Fitting a nanobody to a MarR family regulator

A surface made largely of small nonpolar side chains and exposed backbone poses a double problem: a binder must cover the greasy parts closely while supplying hydrogen bonds to the polar groups it takes away from water. Here such a surface, with a few polar side chains alongside, belonged to a DNA-binding MarR family transcriptional regulator from Oxalobacteraceae. The binder was a nanobody of 120 residues.

Target sequence: MGPYFSGIVAMTKFIPPTLEQHLCFSLYSTSLKMTQLYKPLLAPLNLTYPQYLVMVVLWQEQGLGVKDVAQRLQQDSGSITPLIKRLEAQGLISRSRDSRDERNVLLELTAAGEAMRRAGVKVSEAIADGCAIRPAEFERMMADLSKLNKKLT

Starting nanobody: QVQLVESGGGMVQPGGSLRLSCAASGFTISDYAISWVRRAPGKGPEWVSVIFGGGGVTSYADSVEGRFTISRDNAKNTLYLQMNSLKPEDTALYYCARTFNLKTGSAAYWGQGTQVTVSS

All structures and effects below were computed predictions, and real binding may differ. Each candidate was made from the best design so far, called the parent. Residues are numbered sequentially along each chain, not by an antibody scheme.

1. The first candidate carried G55A in CDR2, where the glycine had made a backbone hydrogen bond with target P44. Against the parent, its predicted binding was judged far worse. No reliable bound arrangement emerged. Glycine allows tight approaches and unusual backbone angles, so even a methyl group may have disturbed this loop.

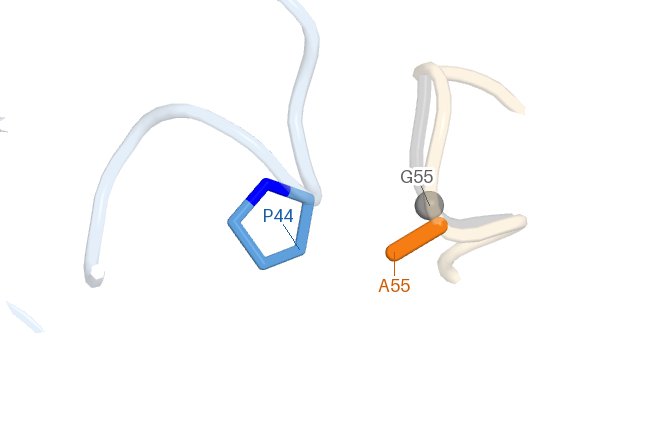
G55A overlaid on the parent's pose near target P44, with the old side chain gray, the new one orange and the target blue. Only one of the repeated predictions is pictured each time, with dashes for its possible hydrogen bonds; the text goes by what most predictions agree on, which may be fewer bonds.

2. F52K replaced a CDR2 phenylalanine that lay against target L92, A112, A115 and M116. The change badly hurt predicted binding. The nanobody could not be placed with confidence, probably because a charged, flexible lysine was a poor substitute for a ring in nonpolar surroundings.

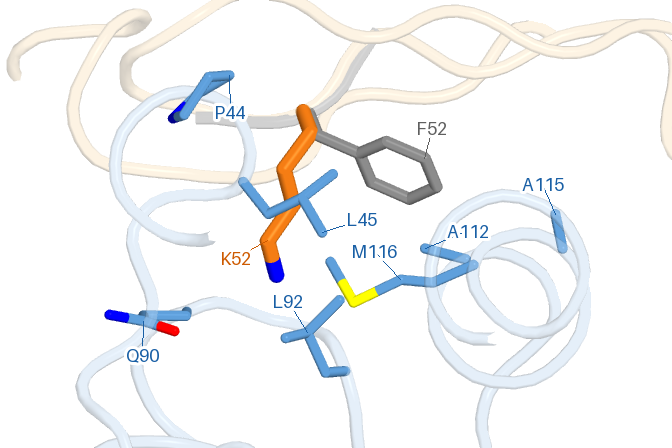
F52K overlaid on the parent's pose, with target P44, L45, Q90, L92, A112, A115 and M116.

3. A33D changed a CDR1 alanine whose backbone was hydrogen-bonded to that of target Q90. The modelled interaction suffered, and its geometry became uncertain. Where two backbones met so closely, a carboxylate may have lacked both room and water.

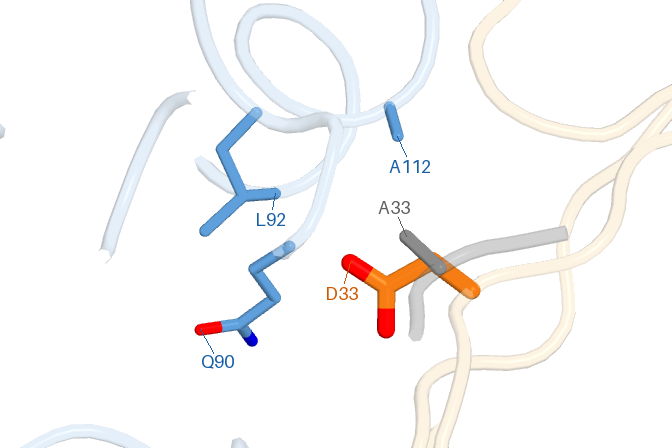
A33D with target Q90, L92 and A112.

4. G53P altered a CDR2 glycine that only grazed target P44, L45 and N46. The result was predicted to be a much poorer binder than the parent. No convincing complex formed, perhaps because proline restricted the backbone and removed an amide hydrogen close to the target.

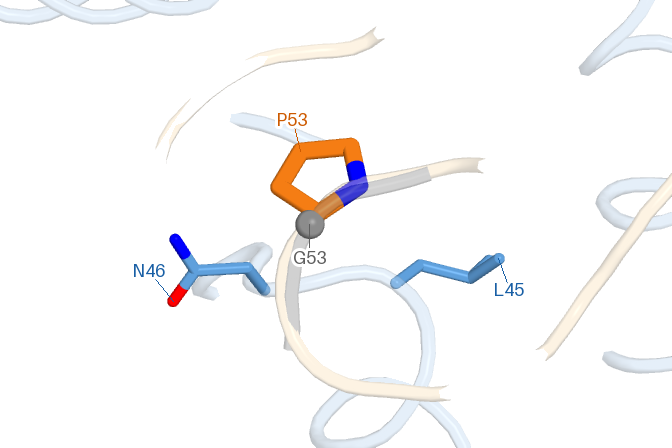
G53P with target L45 and N46.

5. G55K put lysine in place of the CDR2 glycine bonded to the backbone of target P44. Per the model, it probably lowered affinity sharply, and no dependable placement was found. Since alanine had fared similarly, losing glycine seemed a likelier cause than adding charge.

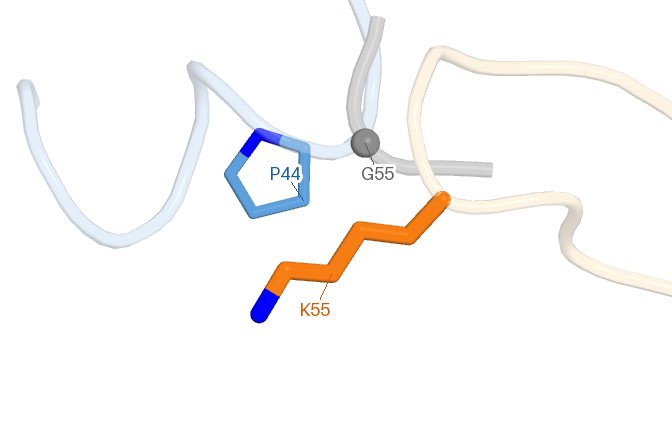
G55K with target P44.

6. K103R exchanged a CDR3 lysine that had no consistent contact with the target. In the prediction, this candidate seemed to bind more strongly, and it became the parent. The arginine rested against target E108 and formed a salt bridge with it. Its broad guanidinium group may have reached the carboxylate more readily.

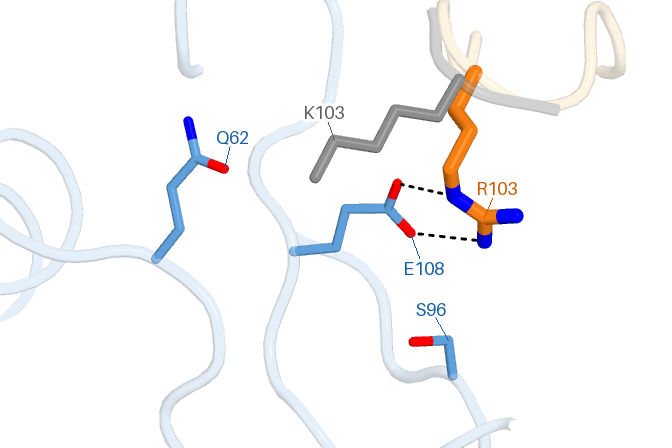
K103R with target Q62, S96 and E108.

7. R103L replaced that arginine, the partner of target E108, with leucine. Its computed binding was judged far worse than the parent's, and the complex was poorly defined. Leucine could not pair with the acid. The original lysine had managed without pairing too, so placing a nonpolar group there may have carried an additional cost.

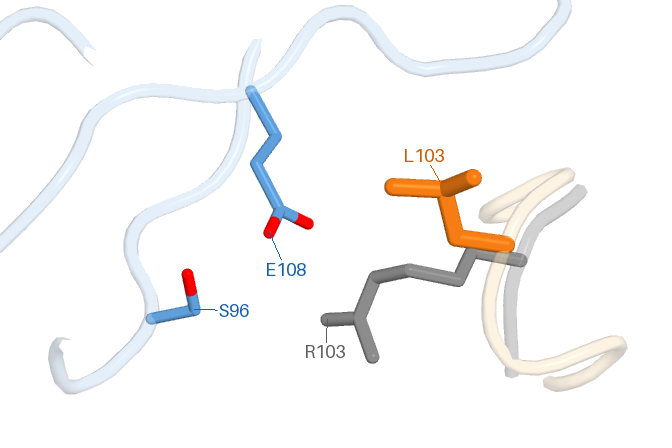
R103L with target S96 and E108.

8. F52Q and T99Y came together. Binder F52 had touched target L45, L92, A112, A115 and M116, while T99 in CDR3 lay against target G91. The pair severely hurt predicted binding and left no trustworthy contacts. Glutamine may have covered the nonpolar patch poorly, or tyrosine may have crowded the target loop, but their effects could not be separated.

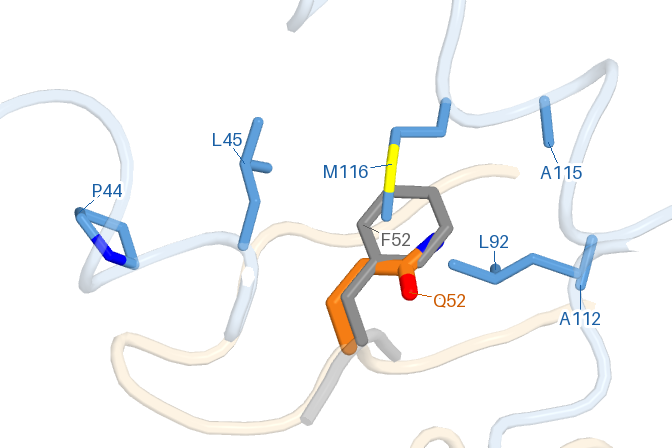
F52Q with target P44, L45, L92, A112, A115 and M116.

9. V50I enlarged a CDR2 valine that sat against target A112. The modelled interaction suffered greatly, with no settled binding geometry. Both residues are nonpolar and branched, which suggested that there was no room for the extra carbon.

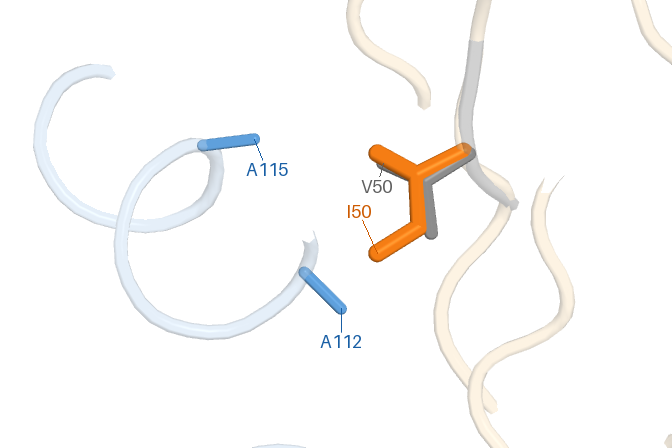
V50I overlaid on the parent's pose, with target A112 and A115.

10. G55N changed the CDR2 glycine that, in this parent, bonded to the backbones of target A43 and P44. It gave what was expected to be a far poorer binder, whose position remained unresolved. Asparagine often tolerates glycine-like backbone angles, so the difficulty may have been having any side chain here.

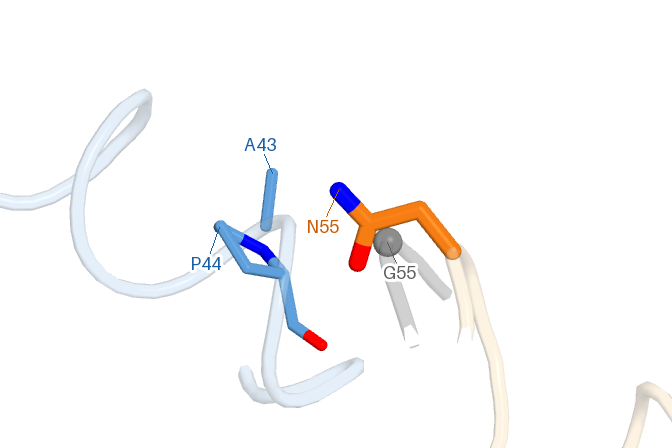
G55N with target A43 and P44.

11. T99G removed the CDR3 side chain that met target G91. Per the model, it probably boosted affinity, and it was carried forward. The glycine only brushed target G91 and T110, so added contact did not explain the gain. It may have relieved crowding or let CDR3 settle more comfortably.

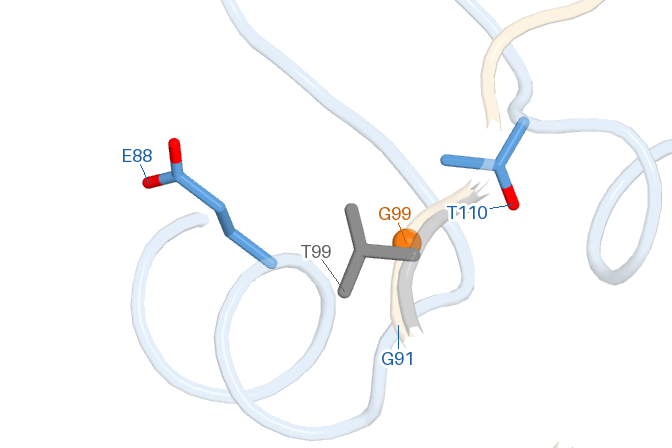
T99G with target E88, G91 and T110.

12. G56P replaced a CDR2 glycine then in light contact with target P44. The candidate seemed, in the prediction, to bind about as strongly as the parent, which was retained. Proline made no lasting target contact, although binder G53 gained a backbone hydrogen bond with target N46. This position apparently tolerated a constrained backbone.

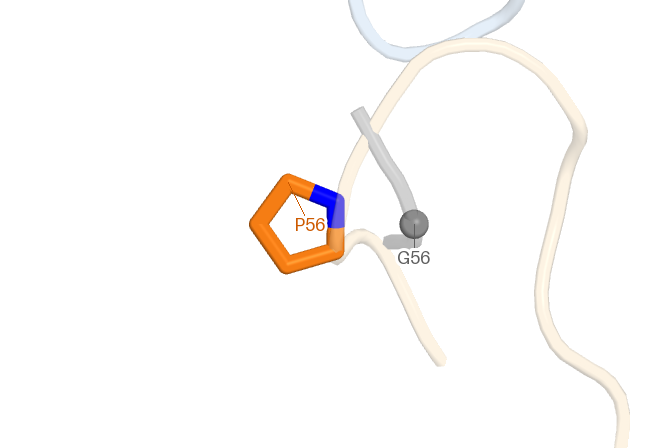
G56P, with no target residue near enough to be drawn.

13. F100Y added a hydroxyl to a CDR3 phenylalanine that leaned on target A111 and shared a backbone hydrogen bond with it. Predicted binding was judged worse than the parent's. Tyrosine kept both interactions, so the contacts left the loss unexplained.

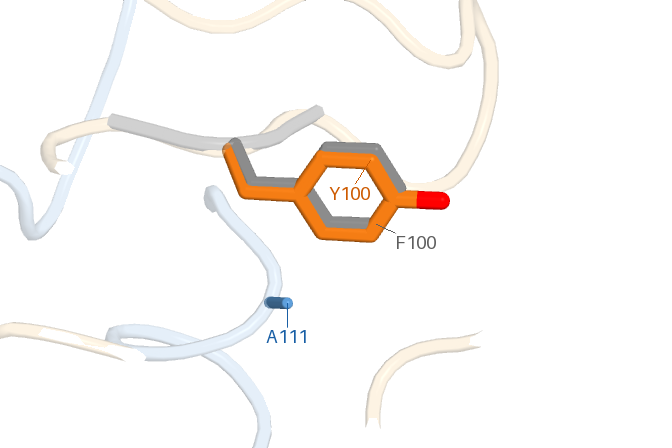
F100Y with target A111.

14. N101T and L102Y changed neighbours in CDR3. The asparagine had hydrogen-bonded to target S94 and E108, and the leucine had just reached target A111. Together they helped predicted binding, and both were kept. Threonine traded the hydrogen bonds for packing against target E108 and T110, tyrosine only skimmed target A111, and binder R103 gained packing against target E108. A closer fit along this stretch was plausible, but neither change could be credited alone.

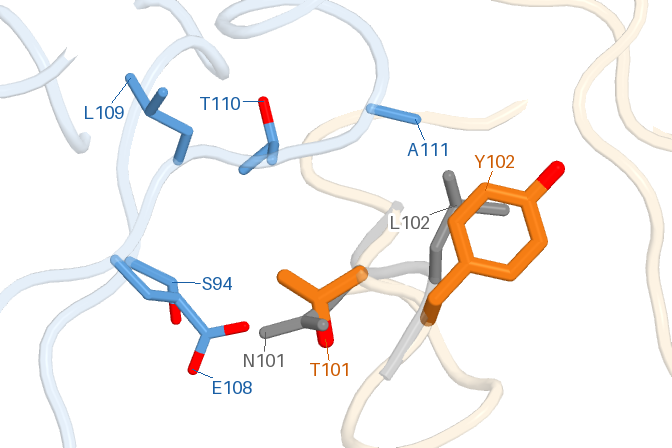
N101T and L102Y with target S94, E108, L109, T110 and A111.

15. G56M replaced a CDR2 glycine that now shared a backbone hydrogen bond with target P44. The modelled interaction benefited, and this candidate became the parent. Methionine lost that bond and found no regular partner on the target, so the contacts did not account for the improvement.

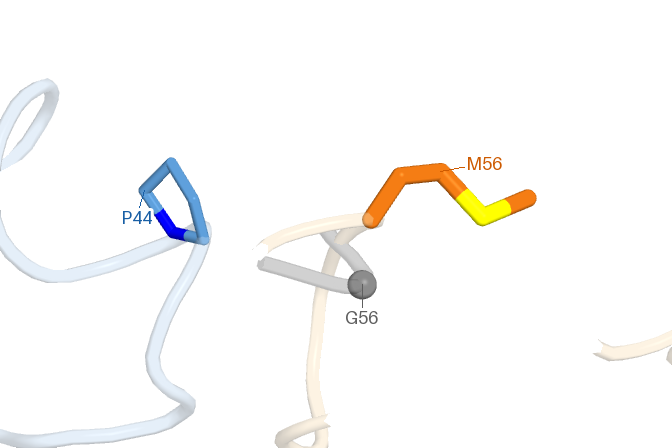
G56M with target P44.

16. R103K restored lysine where the CDR3 arginine had lain against target E108 in a salt bridge. Predicted binding was on par with the parent's, and arginine stayed. Lysine now made the same contacts, although binder T101 lost its packing against target E108. In the altered loop, either positive residue apparently could reach the acid.

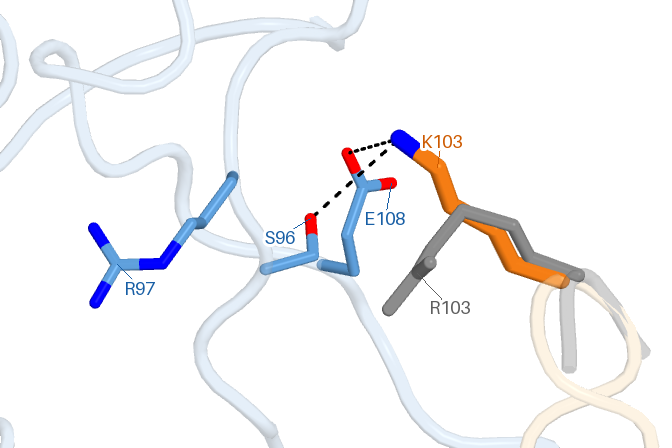
R103K with target S96, R97 and E108.

17. G55A and G99D replaced two glycines, the first bonded to the backbone of target P44 and the second lightly touching target G91 and T110. Per the model, the pair probably lowered affinity greatly, and no credible complex emerged. G55A alone had been very damaging in an earlier parent, so the contribution of G99D remained unknown.

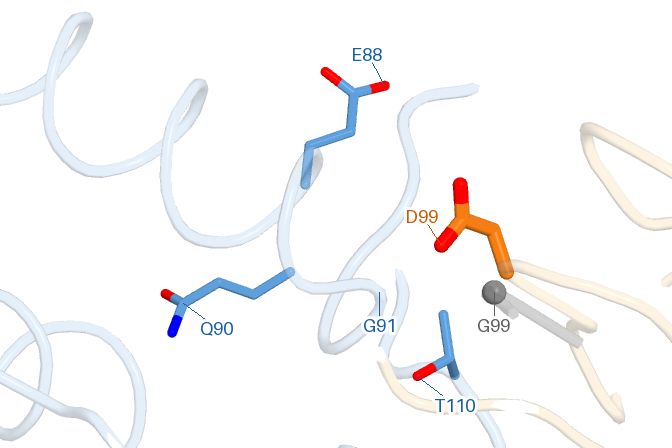
G99D with target E88, Q90, G91 and T110.

The best design carried G56M, T99G, N101T, L102Y and K103R. It was predicted to bind far better than the starting nanobody, and its interface was modelled with confidence.

Final nanobody: QVQLVESGGGMVQPGGSLRLSCAASGFTISDYAISWVRRAPGKGPEWVSVIFGGGMVTSYADSVEGRFTISRDNAKNTLYLQMNSLKPEDTALYYCARGFTYRTGSAAYWGQGTQVTVSS

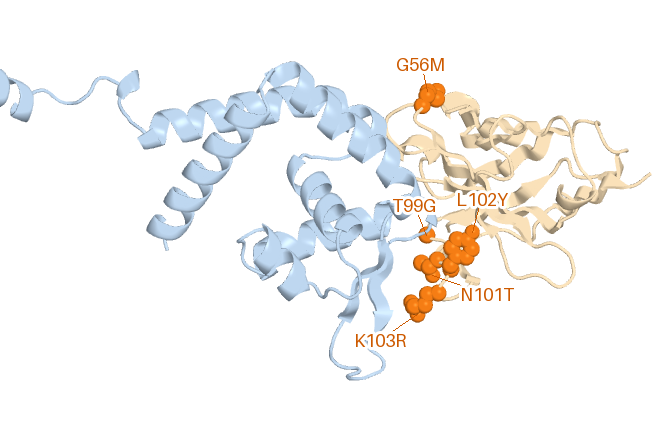
The final complex, with the target pale blue, the binder pale orange and the side chains that differ from the start as orange spheres.

The predictions favored a closely fitted nonpolar centre. Binder F52 supplied an aromatic ring against target L45, L92, A115 and M116, supported by binder W47, V50 and V57, while binder Y32 covered target A89 and Q90. Around this centre, the backbones of binder D31, A33, G53, G55 and F100 made hydrogen bonds to the target. Small residues were preferred at close approaches: alanine at binder position 33 and glycine at 53, 55 and 99. Near target E108, the predictions favored a positive side chain at binder position 103, with T101 and Y102 taken as a pair. Binder position 56 was more permissive, with methionine the best residue tried.

In the binder, the predictions argued against a side chain at 55, proline at 53, lysine at 52, aspartate at 33 and leucine at 103. Even an extra carbon at 50 or a hydroxyl at 100 was disfavored, so a conservative change was not necessarily a safe one.